# Substitutions in an antibody Fv against acyl carrier protein

Target, acyl carrier protein from Myxococcia: MHTDEQIITLFKEAVKEVDTGTKVGDVTMATELSSLGLDSVMTMEVIGVMEEKLNIRFPDEDLATIKRMGDLAGLVRKLS

Starting Fv, numbered sequentially along each chain: VH: QVQLVQSGAEVKKPGSSVKVSCKASGYTFSAYASHWVRQAPGQGLEWMGWIIPFADMTQYNEKFKGRVTITADKSTSTAYMELSSLRSEDTAVYYCARLTNKDGYWGQGTTVTVSS VL: DIQMTQSPSSLSASVGDRVTITCKASQNIDNRLAWYQQKPGKAPKSLISSATTLQSGVPSRFSGSGSGTDFTLTISSLQPEDFATYFCQQQVSGKWTFGQGTKVEIK

Here is the predicted structure of the unmutated complex.
Amino acid sequence: MHTDEQIITLFKEAVKEVDTGTKVGDVTMATELSSLGLDSVMTMEVIGVMEEKLNIRFPDEDLATIKRMGDLAGLVRKLS
Amino acid sequence: QVQLVQSGAEVKKPGSSVKVSCKASGYTFSAYASHWVRQAPGQGLEWMGWIIPFADMTQYNEKFKGRVTITADKSTSTAYMELSSLRSEDTAVYYCARLTNKDGYWGQGTTVTVSS
Amino acid sequence: DIQMTQSPSSLSASVGDRVTITCKASQNIDNRLAWYQQKPGKAPKSLISSATTLQSGVPSRFSGSGSGTDFTLTISSLQPEDFATYFCQQQVSGKWTFGQGTKVEIK
């Protein structure tokens, strides 16, 4: 079972790989991804990096449901 | 060049444990999952689990849950797999691998023989 | 969990034959399928990623096709070095599963 902290750590690392200049602050499961200074293209790139690191593939219909960090974490757990 | 070098062959008695090491080089070890896969004589490949060292994040095949522990030492770029309560059916070659959606690199394999 | 079923489990063929191996996933995995070749006593070797992408150094006689649930590895003209066991693997779920393998033997 992956913890919230583990998933957030991977997410932050993925953000750095997409844009080294973007620093995300405190992130919780309630954090809206739109609040982190990422546009929609960057957000999909970050998710793609997470897919590579975890060696998983999020279905397109599930990607459309992601609004908060908790939504992303839920999908990671579902596919893990 | 990616390289995964595993520890040597082991002969074990039922009920004991084995710990296999896998030293990685040629890539950023902590950033990628290290997988463990085993193959019993004449059988197919069986995934055991993985670790991503950066987040200390692990996933296990439920078949082995409770008997397998996968760890990593980032300072030595080495992954470990420990399998406890060994049975004769655990006789297999154990591989570590760095597998992604683009490529795959495998260690040379470690033969573990469990016999009374 | 995603089950991967290969067929056939073994086949006999002659040098020069066209060989086809299939792999069926229990659910949609898009193109997230890899193929591996394994010779006796050796670790597996990556052949194909993403269902169709040949890995560096893999001869062009190897090709992969398919998406969704049904995938095929084809060897267009079998060579002596191709006698081996072939495995498919899904890469959609973090809980990886392999097909049971297809042994290609000399006739």

All structures and binding effects here were computed, and only experiments could confirm them.

## Variant 1: VH Met57Phe + VH Thr58Pro

In CDR-H2, VH Met57 packed against target His2, Gln6, Ile7 and Leu10, while VH Thr58 grazed His2. The pair was predicted to be deleterious. No reliable pose emerged; the rigid ring or the proline may have disturbed the loop's fit.

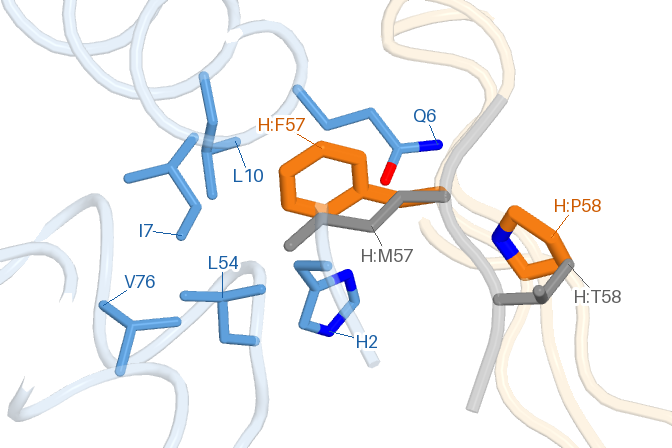
VH Met57Phe + VH Thr58Pro near target His2, Gln6, Ile7 and Leu10, with old side chains gray, new ones orange and target residues blue. In every panel, a dashed line is a polar contact in that particular model; the text counts only contacts that most of the models share.

## Variant 2: VH Ala55Gly + VL Ser93Lys

VH Ala55 rested on target Leu10, and VL Ser93, in CDR-L3, hydrogen-bonded to the backbone of target Leu79. The predicted effect was negative, and the binding mode became uncertain. Either the lost methyl group or the long, charged lysine could have been responsible.

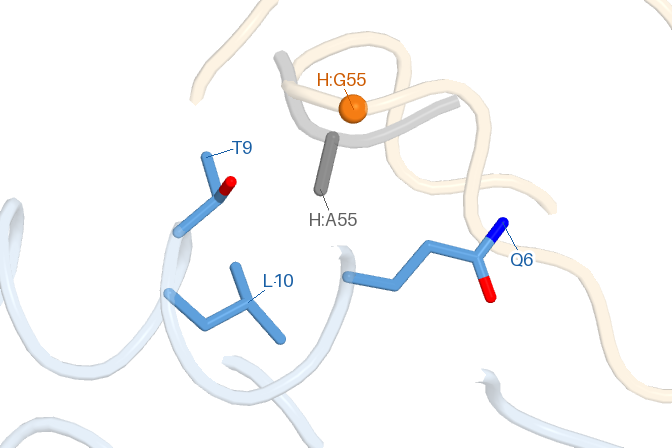
VH Ala55Gly, overlaid on the parent pose, beside target Gln6, Thr9 and Leu10.

## Variant 3: VH Met57Asn

This time VH Met57, which lay against target His2, Gln6, Ile7 and Leu10, was replaced alone. The variant scored below the parent sequence and could not be placed with confidence. A short polar amide probably covered this partly hydrophobic patch less well than flexible methionine.

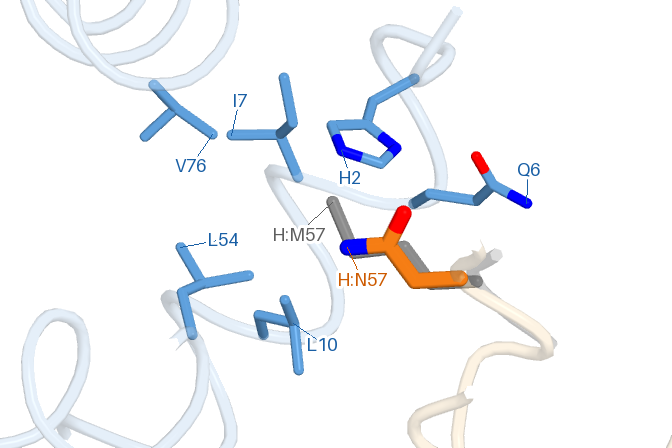
VH Met57Asn, overlaid on the parent pose, near target His2, Gln6, Ile7 and Leu10.

## Variant 4: VL Ser93Ile

Isoleucine replaced the VL serine that bonded to the backbone of target Leu79. The substitution was expected to reduce affinity. Without a dependable pose the cause was uncertain, but a branched hydrocarbon may have suited this polar spot poorly.

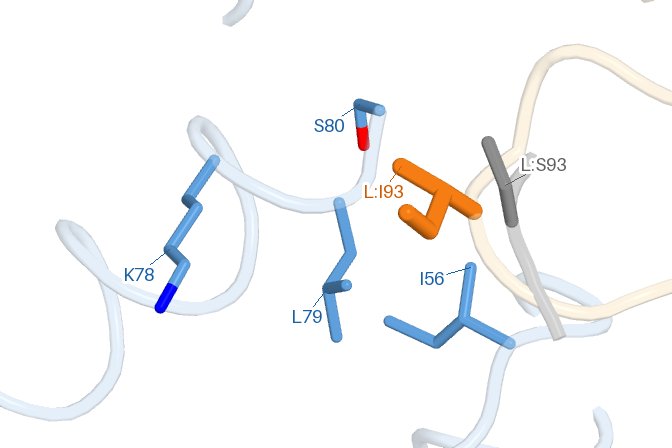
VL Ser93Ile, overlaid on the parent pose, near target Ile56, Leu79 and Ser80.

## Variant 5: VH Trp50Gly + VH Lys102Arg

VH Trp50 packed against target His2, and VH Lys102, in CDR-H3, brushed target Glu52. Together the substitutions were predicted to be deleterious, leaving no well-defined complex. Removing an entire indole ring was the more drastic change, although neither was tested separately.

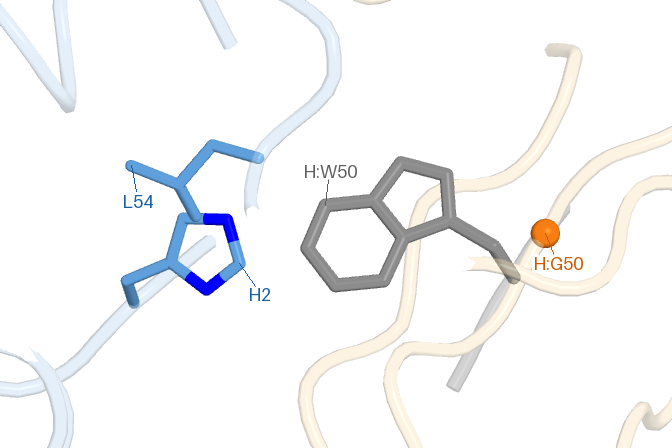
VH Trp50Gly near target His2 and Leu54.

## Variant 6: VH Phe54Ser

The ring of VH Phe54 lay on target Thr9 and Glu13. Its replacement was predicted to be strongly beneficial, and the variant became the parent sequence. VH Ser54 hydrogen-bonded to Glu13, while VH Tyr32 gained a hydrogen bond to target Glu17 and packing against Glu52 and Lys53. A hydroxyl probably suited the carboxylate better, and the smaller side chain may have let CDR-H1 settle closer.

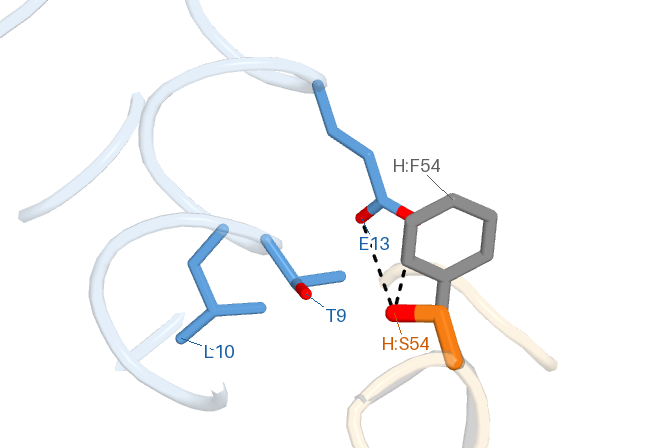
VH Phe54Ser beside target Thr9, Leu10 and Glu13.

## Variant 7: VH Ala33Tyr

VH Ala33, in CDR-H1, made only glancing contact with target Lys53 and Asn55. The tyrosine variant scored far below the parent sequence. No credible pose was found, suggesting too little room for a large ring.

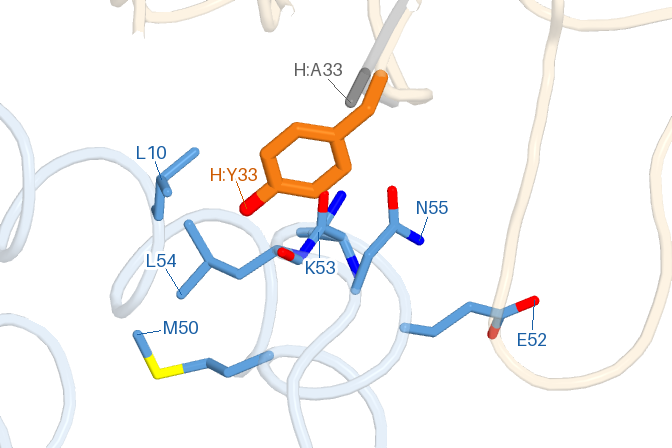
VH Ala33Tyr, overlaid on the parent pose, near target Lys53, Leu54 and Asn55.

## Variant 8: VL Val92Tyr

VL Val92 packed against target Arg57, and their backbones shared a hydrogen bond. The predicted effect of tyrosine was positive, so it was carried forward. Both interactions persisted, leaving the gain without an obvious new contact; the aromatic ring may have offered arginine a broader surface.

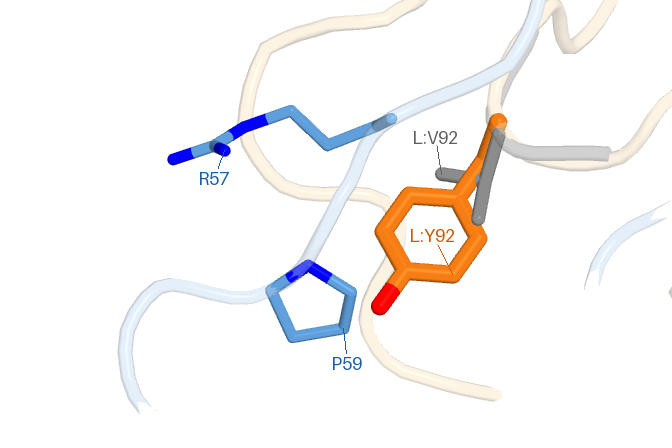
VL Val92Tyr beside target Arg57 and Pro59.

## Variant 9: VH Ser54Pro

Proline replaced the VH serine bonded to target Glu13. This was expected to reduce affinity sharply, and the pose became unreliable. Like the original phenylalanine, proline could donate no side-chain hydrogen bond, and it may also have distorted CDR-H2.

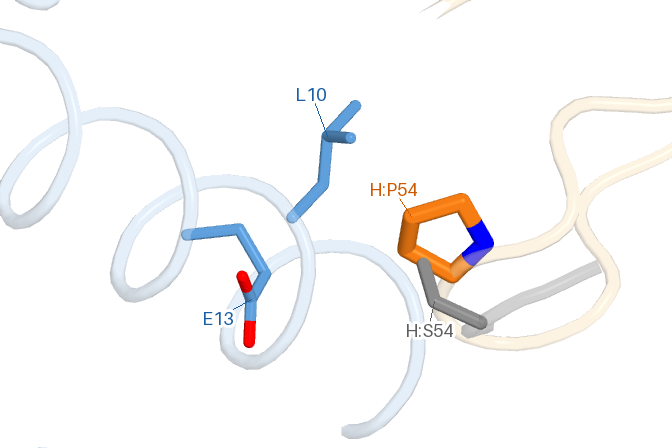
VH Ser54Pro near target Leu10 and Glu13.

## Variant 10: VH Gln59Phe + VH Asn101Glu

VH Gln59 packed against target Ser80 and bonded to its backbone; VH Asn101 lightly touched target Glu52 and Asn55. The pair was predicted to be strongly deleterious. VH Phe59 kept only the packing, and VH Glu101 made no stable contact. VH Thr100 and Lys102 lost their hold on Glu52, including the lysine's salt bridge. Repulsion between the glutamates was plausible, though not isolated.

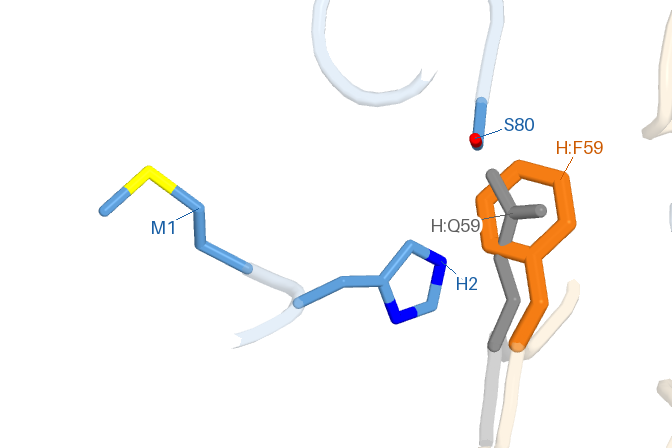
VH Gln59Phe near target Met1, His2 and Ser80.

## Variant 11: VL Ser93Asn

By now VL Ser93 only skimmed target Asn55, Ile56 and Leu79. Asparagine was predicted to be neutral and was not retained. It also brushed target Ser80, while VL Gly94 switched its backbone hydrogen bond from Leu79 to Asn55 and VH Gln59 lost its bond to Ser80. These changes apparently balanced out.

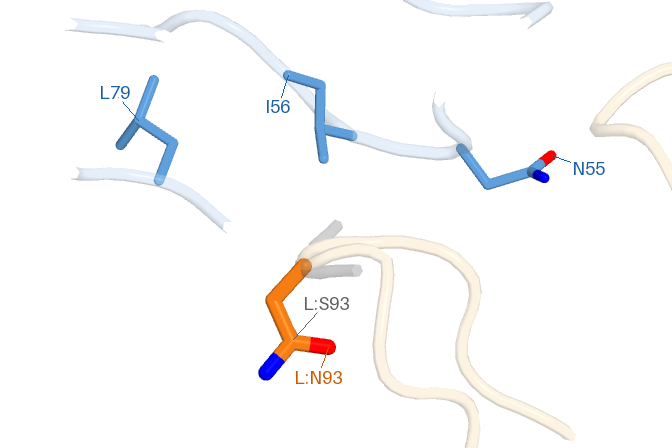
VL Ser93Asn near target Asn55, Ile56 and Leu79.

## Variant 12: VH Ala31Ser + VL Ser93Asn

VH Ala31 bonded through its backbone to target Lys53, and VL Ser93 again lay loosely against target Asn55, Ile56 and Leu79. This combination scored above the parent sequence and replaced it. VH Ser31 kept the backbone bond, and the rearrangements of variant 11 recurred. Since VL Ser93Asn alone had been neutral, the gain probably depended on VH Ser31, although no new contact explained it.

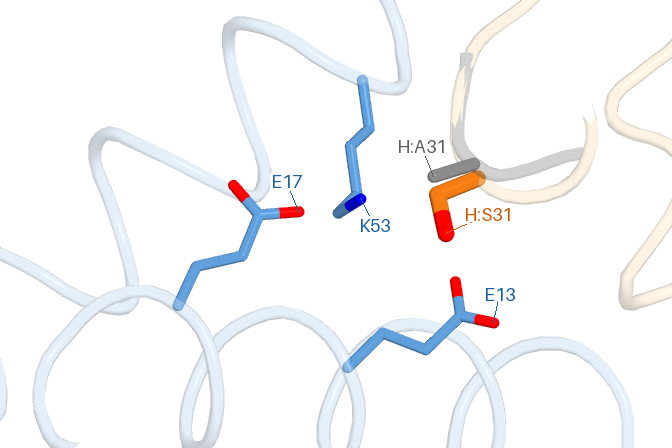
VH Ala31Ser near target Glu13, Glu17 and Lys53.

## Variant 13: VH Tyr32Ala + VL Gly94Tyr

VH Tyr32 hydrogen-bonded to target Glu17 and packed against Glu17, Glu52 and Lys53. VL Gly94 shared a backbone bond with target Asn55. The predicted effect was strongly negative. VH Ala32 made no lasting contact, and VH Lys102 lost its salt bridge to Glu52. VL Tyr94 kept the backbone bond and packed on target Ser80, and VH Gln59 bonded to target His2. Losing VH Tyr32 seemed the likelier cause, though the pairing left this unproven.

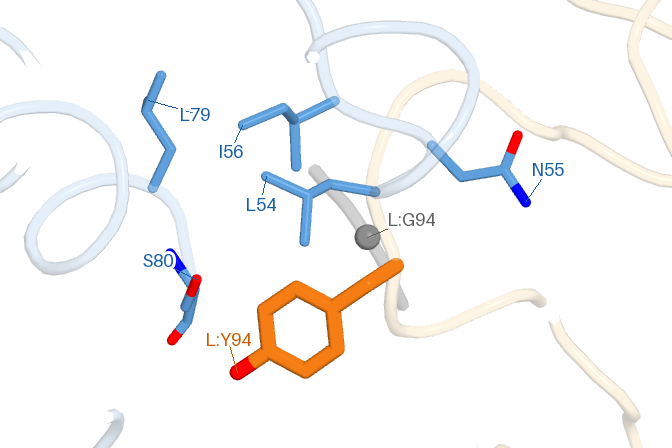
VL Gly94Tyr near target Asn55, Leu79 and Ser80.

## Variant 14: VH Thr100His + VL Arg32Phe

VH Thr100 packed against target Glu52. VL Arg32, in CDR-L1, formed a salt bridge with target Glu51, bonded to the Ile56 backbone and lay against the like-charged Arg57. The variant scored about level with the parent sequence, which was kept. VH His100 hydrogen-bonded to Glu52, and VL Phe32 retained only the Arg57 packing. VH Lys102 lost its salt bridge, while VH Trp50 and Ile52 gained packing on target Leu54. The new contacts and relief of charge repulsion may have offset the losses.

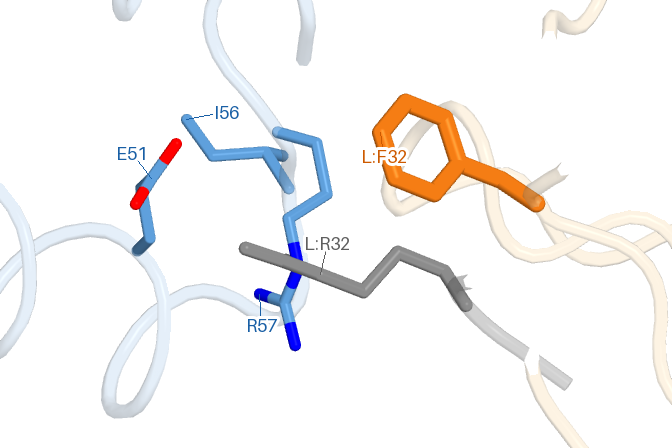
VL Arg32Phe beside target Glu51, Ile56 and Arg57.

## Variant 15: VL Gln91Gly + VL Trp96Ile

VL Gln91 grazed target Asn55 and Ile56, and VL Trp96 packed against Asn55. The pair was expected to enhance affinity and entered the parent sequence. Both new residues touched the target only lightly, and VH His35 lost a hydrogen bond to Asn55. However, VL Asn93 gained a backbone bond to Asn55, VL Asp30 packed on target Arg57, and VH Trp50 on target Leu54. Reduced bulk may have allowed a closer fit, though neither substitution could be credited individually.

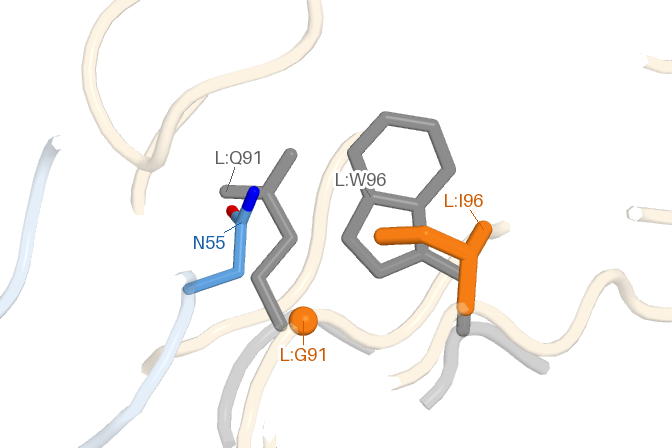
VL Gln91Gly + VL Trp96Ile around target Asn55.

## Variant 16: VH Ile52Leu + VL Tyr92Val

VH Ile52 packed against target Leu10, while VL Tyr92 packed on target Arg57 and bonded to its backbone. The predicted effect was negative, and the parent sequence stood. VH Leu52 barely reached Leu10, and VH Tyr32 lost its contacts with target Glu17 and Glu52, although VH Ser31 gained a bond to target Glu13 and VH Met57 packing on target Leu54. VL Val92 kept the Arg57 contacts but reversed the gain of variant 8, so both substitutions may have contributed.

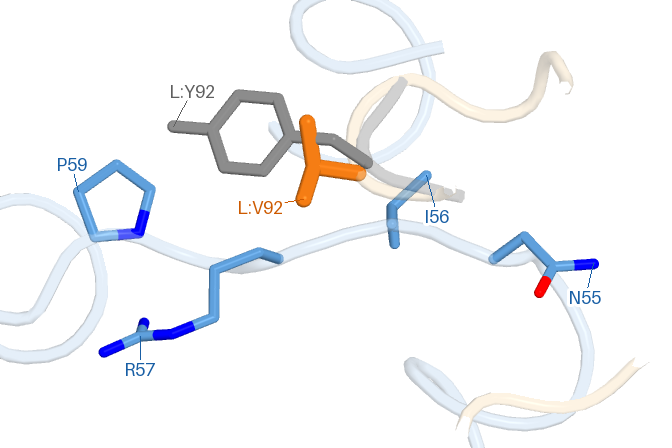
VL Tyr92Val near target Asn55, Ile56, Arg57 and Pro59.

## The final design

Variant 15 was the best overall, scoring far above the starting Fv with a confidently predicted interface. It carried VH Ala31Ser + Phe54Ser and VL Gln91Gly + Val92Tyr + Ser93Asn + Trp96Ile.

Final sequence: VH: QVQLVQSGAEVKKPGSSVKVSCKASGYTFSSYASHWVRQAPGQGLEWMGWIIPSADMTQYNEKFKGRVTITADKSTSTAYMELSSLRSEDTAVYYCARLTNKDGYWGQGTTVTVSS VL: DIQMTQSPSSLSASVGDRVTITCKASQNIDNRLAWYQQKPGKAPKSLISSATTLQSGVPSRFSGSGSGTDFTLTISSLQPEDFATYFCQQGYNGKITFGQGTKVEIK

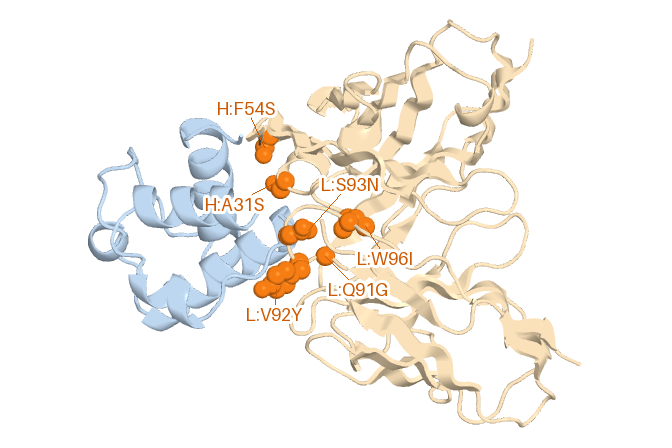
The final complex, with the target pale blue, the binder pale orange and substituted side chains as orange spheres.

## What the predictions favored

Against the target's helices, the predictions favored nonpolar VH Ile52, Ala55 and Met57 around target Leu10, with VH Trp50 on target Leu54. The acidic residues nearby suited hydrogen-bond donors and positive charge: VH Ser54 for target Glu13, VH Tyr32 for Glu17 and VH Lys102 for Glu52. Serine was also preferred at VH 31.

Along the target loop from Asn55 to Arg57, the favored design used backbone hydrogen bonds from VL 92 to 94, with aromatic VL Tyr92 and acidic VL Asp30 beside target Arg57. A small polar residue suited VL 93, and jointly reducing bulk at VL 91 and 96 was predicted to help.

The predictions disfavored a large ring at VH 33, phenylalanine or proline at VH 54, asparagine at VH 57 and isoleucine at VL 93. Paired substitutions also suggested, less firmly, avoiding truncation of VH Tyr32 or Trp50 and added negative charge near target Glu52.